The target is a bacterial protein containing a polymerase beta nucleotidyltransferase domain, and the sequence used here may cover only that domain. Its site is formed by two helical stretches and the nearby N-terminus. The binder is a nanobody, numbered sequentially rather than by an antibody scheme.

Target sequence: MKNIEDLKRFLISTFPEEEIILFGSRARGDASQHSDIDVAIRGKEKLKRALAEARFVIEESRLPYKVDLVDLSQAPYLETVIEKEGVVWH

Starting nanobody: QVQLQESGGGLVQPGGSLRLSCAASGSISSLDFMGWYRQVPGKERELVATIAKSGRTLFADSARGRFTISRGNAKNTVYLQMNNLKPEDTAVYYCWSLGFGEGITQTWGQGTQVTVSS

The two are predicted to dock like this:
Amino acid sequence: MKNIEDLKRFLISTFPEEEIILFGSRARGDASQHSDIDVAIRGKEKLKRALAEARFVIEESRLPYKVDLVDLSQAPYLETVIEKEGVVWH
Amino acid sequence: QVQLQESGGGLVQPGGSLRLSCAASGSISSLDFMGWYRQVPGKERELVATIAKSGRTLFADSARGRFTISRGNAKNTVYLQMNNLKPEDTAVYYCWSLGFGEGITQTWGQGTQVTVSS
């Protein structure tokens, strides 16, 4: 996994039934080249294990970015941020 | 395409051991992860263990301390050593692989039955 496009494809394959939304500076368009990649997953329940597995794969992929995967059901305060600036990946 | 062939399943008494093997073939130059999932009828398939090309591993809580996973990089083979088996470990065990070559390739084996019964 080399870049953000690879990350997007991996996340779609891992969460085929869930919404995947980019947010933060990369969604706003004000990111630097080294900015974190902030991604929210909106699904029902039981994402804890799938997120742990996805984070393991991302860490071992040597992607040159820090990726923050967020379960929106555990972070409802982000819904306003997602509404204003979110970029739908899936 | 990647093909996965599992072996080593069977019937064992509680406290016993089994070693599962999985050999990958086909377009295997880009396999970044190999591992094992298991499924009990009526339940979702769940992770047992996975190993990255780096040698780092991830285990389900139920497997940690009892199972070990290893990988022969040149052979693209993964092994699951299962010790101190319990009736709860009864399931179909699937080999799994993930690669980041010219795309994202996820592949599953056909499964091998493990039965732990007194």

On the target, F10, F56 and V57 offer nonpolar surface, bordered by the charged R49, E53, E59 and E60. All structures and binding changes below are computed, and none is measured in the lab. Each mutant is built on, and compared with, the best design so far, called the parent sequence.

## Mutant 1

Owing to F33Y+A52T+S54T+I104L, the complex is predicted to weaken greatly. In the parent, binder F33, A52 and S54 converge on target E60, while binder I104 lies against target R9 and F10. Added bulk near E60 may crowd the interface, but the mutant has no reliable pose to confirm this.

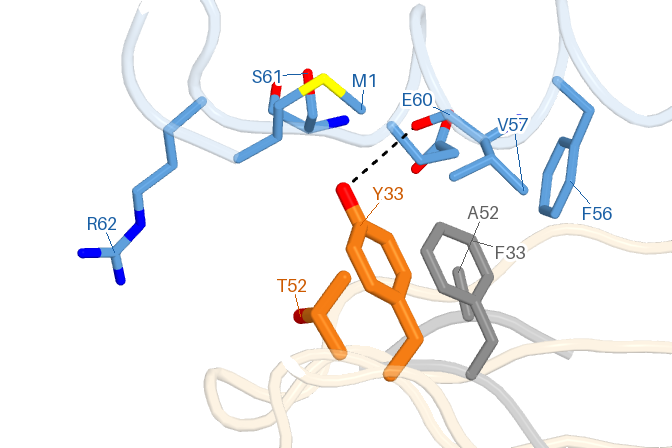
F33Y and A52T near target F56, V57 and E60, with old side chains gray, new ones orange and target residues blue. Here and below, any dashes link polar atoms that lie close in one sampled model; the text goes by what most predictions agree on, which may be fewer bonds.

## Mutant 2

For the binder carrying I104F, predicted association is on par with the parent sequence. The new CDR3 ring keeps the contacts with target R9 and F10 and also reaches S13. There appears to be room here, but little reward for filling it.

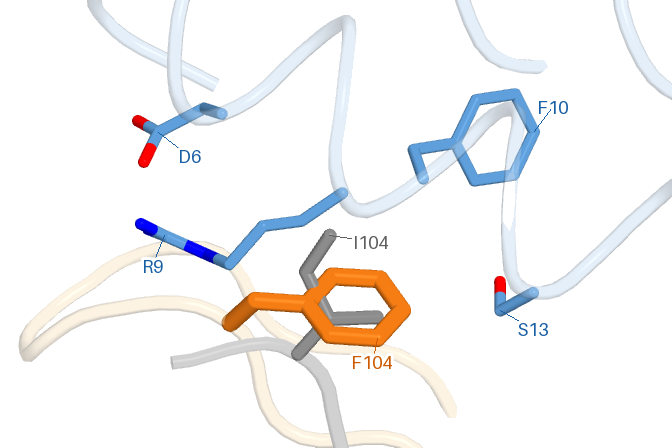
I104F beside target D6, R9, F10 and S13.

## Mutant 3

Relative to the parent sequence, A52R+S54N+R56K+F100L sharply weakens the predicted association. Binder R56 normally forms salt bridges with target E59 and E60, and binder F100 covers target M1, F10 and V57. Both patches change at once and no dependable pose emerges, so the cause stays open.

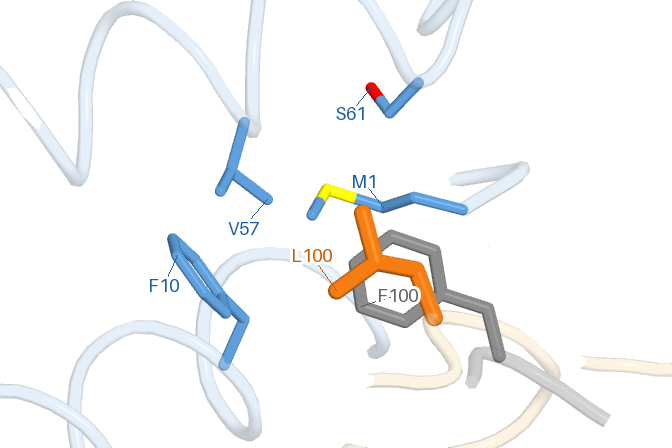
F100L laid onto the parent's pose, near target M1, F10 and V57.

## Mutant 4

F33Y+A52G+L58F+F100K gives a large predicted affinity loss. All the replaced residues pack against target F56 or V57 in the parent. The mutant cannot be placed with confidence, though a charged lysine at binder position 100 plausibly suits its nonpolar surroundings poorly.

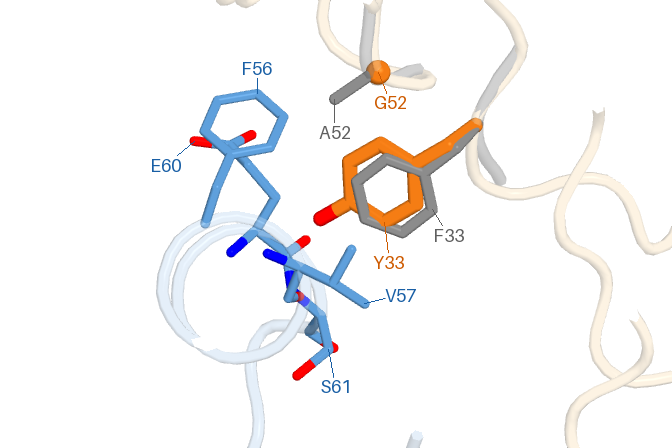
F33Y and A52G laid onto the parent's pose, near target F56, V57 and E60.

## Mutant 5

With F33Y+A52V+S54E+I104Y, the modelled complex weakens greatly, and its pose is uncertain. Binder S54 hydrogen-bonds to target E60 in the parent, so a glutamate there could repel its partner. F33Y recurs in these losses, but is never tested alone.

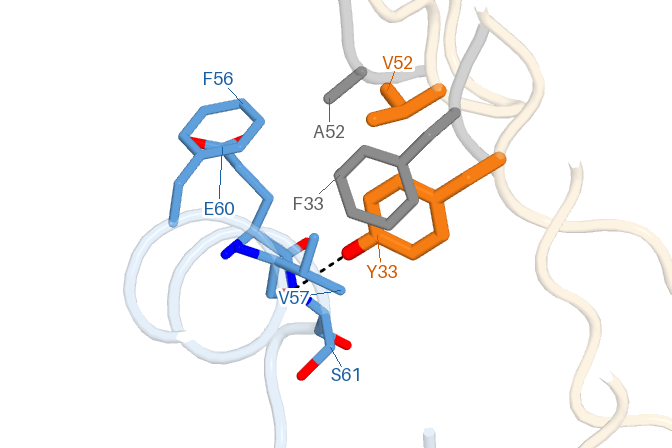
F33Y and A52V beside target F56, V57 and E60.

## Mutant 6

For the binder carrying S54N+I104L, predicted association is disfavored relative to the parent sequence. Binder N54 preserves the hydrogen bond to target E60. However, binder L104 keeps target F10 while losing R9, and binder R56 loses its salt bridge to target E59. Either mutation could be responsible.

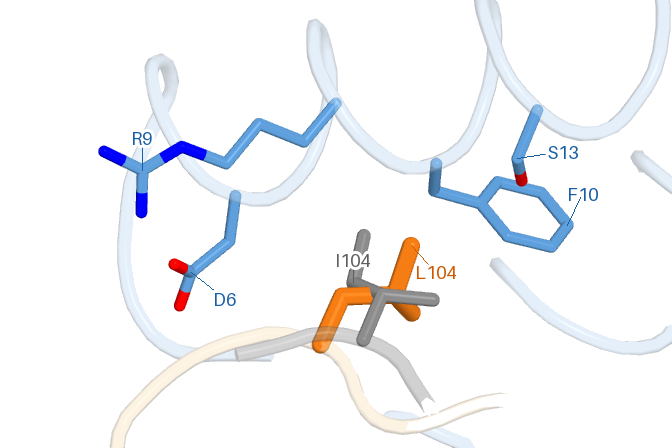
I104L beside target D6, R9, F10 and S13.

## Mutant 7

Relative to the parent sequence, F100Y weakens the predicted association. This CDR3 ring rests on target M1, F10 and V57 in the parent, and adding just a hydroxyl leaves no trustworthy pose. A likely reason is the cost of burying a polar group against nonpolar side chains.

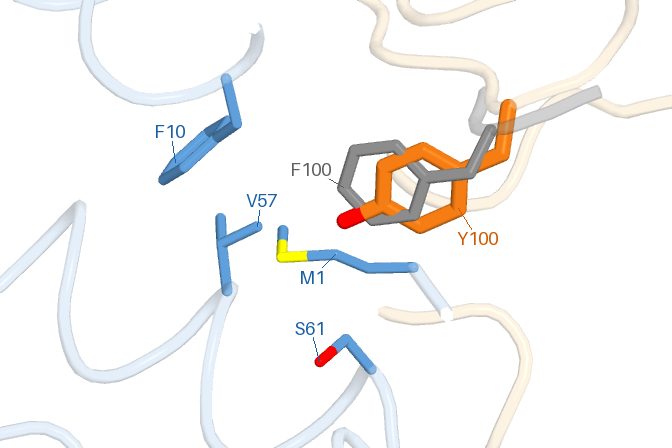
F100Y beside target M1, F10, V57 and S61.

## Mutant 8

T57S+L58F+F100H+I104V brings a large predicted affinity loss, with no well-defined pose. Binder T57 only grazes target F56 in the parent, whereas binder L58 packs against target E53 and F56. Histidine again makes binder position 100 more polar, which may contribute.

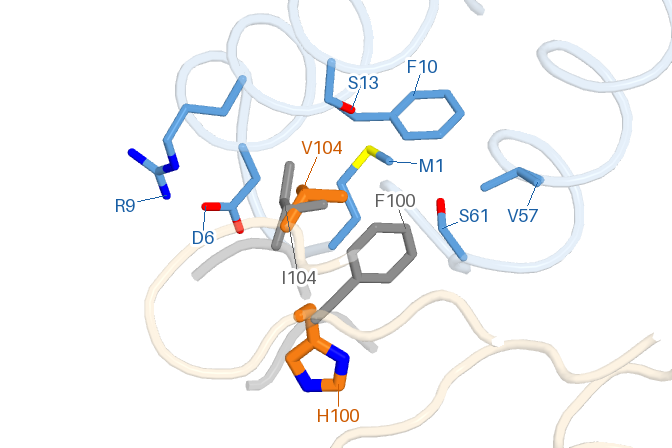
F100H and I104V laid onto the parent's pose, near target M1, R9, F10 and V57.

## Mutant 9

Owing to S54G+R56H+L58R+I104V, the complex is expected to weaken greatly. The mutations remove the binder's serine and arginine partners for target E60 and put a charge where leucine lay against target F56. Without a reliable pose, these effects cannot be separated.

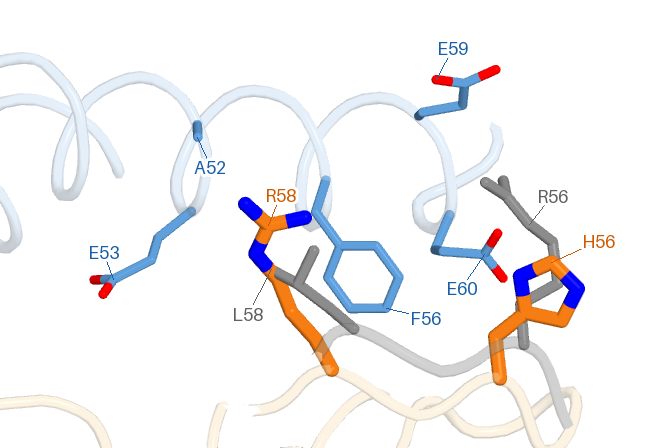
R56H and L58R near target E53, F56, E59 and E60.

## Mutant 10

For the binder carrying T50L+I104V, predicted association is favored over the parent sequence. In CDR2, binder L50 meets target F56 as threonine did, but with a larger, wholly nonpolar side chain that should suit an aromatic ring. Binder V104 keeps target R9 and F10 and adds D6. The gain comes although binder R56 loses its salt bridge to target E59. Both mutations are carried forward.

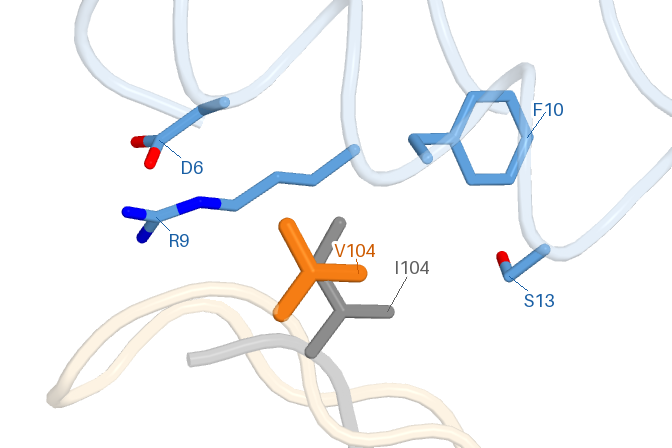
I104V beside target D6, R9, F10 and S13.

## Mutant 11

Relative to the parent sequence, F33I+W96F+G99N+Q106R strengthens the predicted association. In CDR1, binder I33 keeps target F56 and V57 but leaves E60. Where binder Q106 hydrogen-bonded to target S13, the longer arginine bonds to S13 and T14 and packs against F10. Binder F96 and N99 make no lasting target contact.

Elsewhere, binder R56 regains its salt bridge to target E59, while binder L98 loses target F10 and binder V104 loses target R9. R106 is an appealing explanation, but it is not isolated. All four mutations enter the parent sequence.

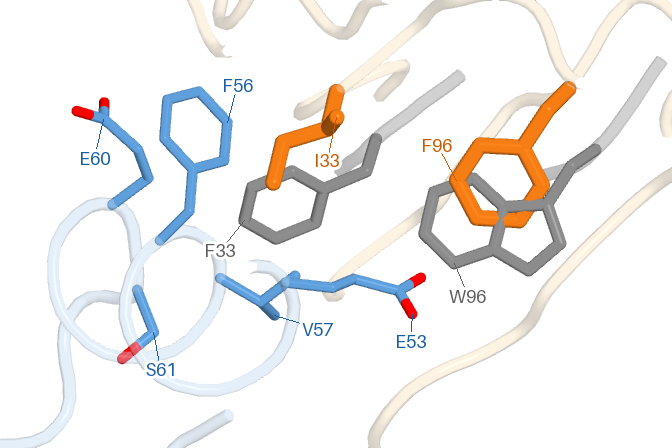
F33I and W96F near target E53, F56, V57 and E60.

## Mutant 12

A52S+S54G+R56G+F100V gives predicted affinity parity. The glycines give up a hydrogen bond to target E60 and the salt bridges to E59 and E60, while binder S52 supplies a new hydrogen bond to E60. Binder V100 packs against target M1 and F10, whereas the phenylalanine had shifted toward V57, E60 and S61. In this combination, then, neither the salt bridges nor the ring appears essential. The parent sequence is retained.

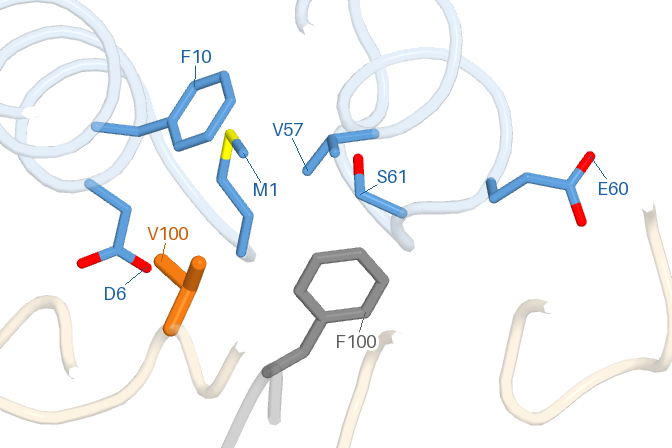
F100V near target M1, F10, V57 and E60.

## Mutant 13

Owing to L50T, the modelled complex weakens. Threonine still touches target F56, but binder R106 trades its hydrogen bonds to target S13 and T14 for a salt bridge with E53. This lone reversion shows that leucine is preferred in this background, perhaps because better packing on F56 steadies the whole interface.

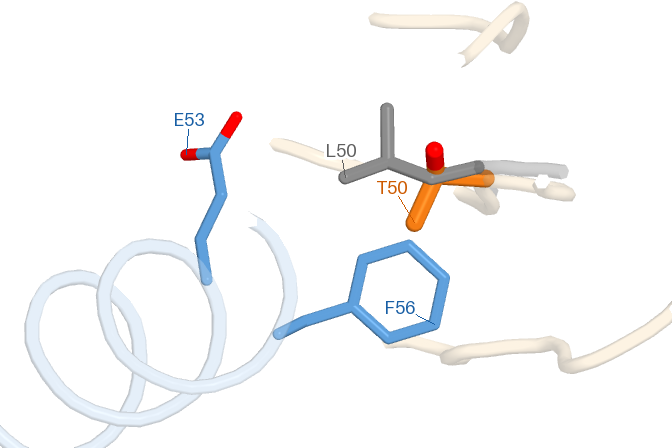
L50T beside target E53 and F56.

## Mutant 14

For the binder carrying I33L+L50T+K53R+V104F, predicted association is strongly disfavored relative to the parent sequence. Binder L33 loses target V57, and binder R106 loses its hydrogen bond to target S13. Binder F104 extends from target F10 to M1 and V57, while binder position 53 stays out of steady contact. The loss exceeds that of L50T alone, suggesting a further cost from the other mutations.

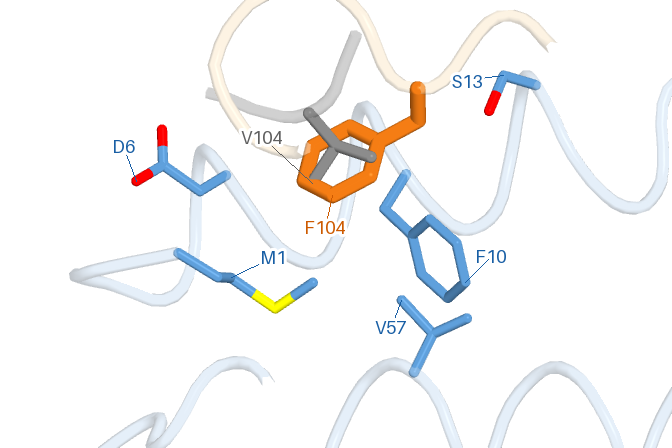
V104F near target M1, F10, S13 and V57.

## Mutant 15

Relative to the parent sequence, L98Y strengthens the predicted association. In CDR3, binder L98 packed against target V57. Tyrosine keeps that contact, lies against target E53 and hydrogen-bonds to it, and binder L50 now reaches E53 too. The hydroxyl finds a carboxylate partner here, which probably explains the contrast with F100Y. L98Y is carried forward.

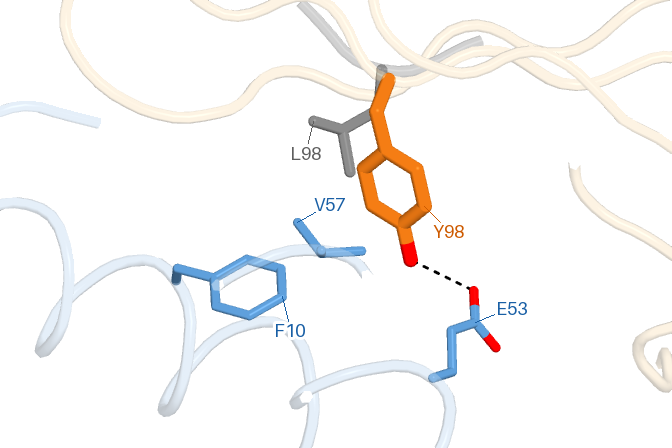
L98Y beside target F10, E53 and V57.

## Mutant 16

L50W+A52H gives a large predicted affinity loss and no credible pose. Binder L50 and A52 both sit against target F56 in the parent, so two bulky rings may overfill that space.

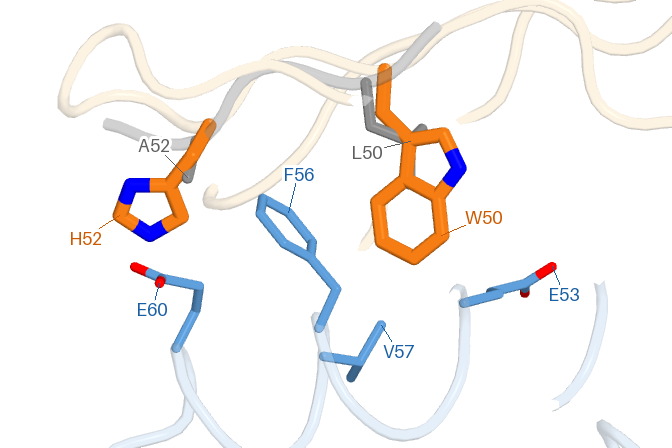
L50W and A52H near target E53, F56, V57 and E60.

## What the predictions favor

The best design overall is mutant 15, which carries F33I+T50L+W96F+L98Y+G99N+I104V+Q106R. It has a confidently modelled interface and is predicted to bind far better than the starting nanobody.

Final nanobody: QVQLQESGGGLVQPGGSLRLSCAASGSISSLDIMGWYRQVPGKERELVALIAKSGRTLFADSARGRFTISRGNAKNTVYLQMNNLKPEDTAVYYCFSYNFGEGVTRTWGQGTQVTVSS

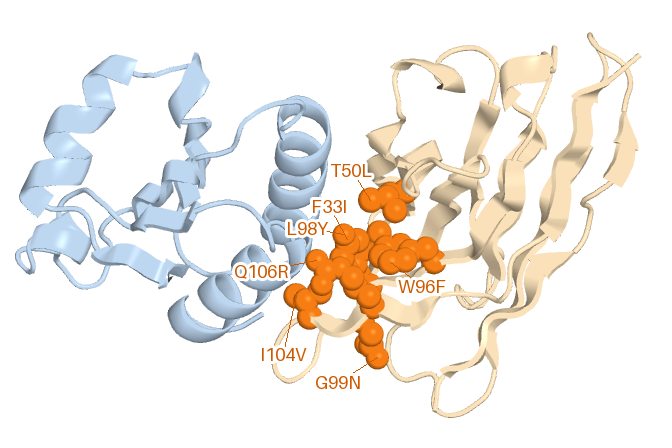
The final complex, with the target pale blue, the binder pale orange and side chains that differ from the start as orange spheres.

The predictions favor covering target F56 and V57 with medium-sized nonpolar side chains, here binder I33, L50 and L58, with leucine preferred to threonine at 50. Binder position 52 seems best kept as alanine or serine. Position 100 favors a nonpolar residue, and 104 accommodates several nonpolar shapes against target F10.

Around this core, the predictions favor hydrogen-bond donors with partners in reach: binder Y98 and framework Y37 for target E53, a serine at binder 52 or 54 for target E60, and binder R106 for target S13 and T14. Framework E46 pairs with target R49 and L47 packs against target E53, though neither is varied. The salt bridges from binder R56 look replaceable.

The clearest changes to avoid are tyrosine at binder position 100 and a return to threonine at 50. Tyrosine at 33 and bulky residues at 50 or 52 also look unfavorable, although that evidence comes only from combined mutations.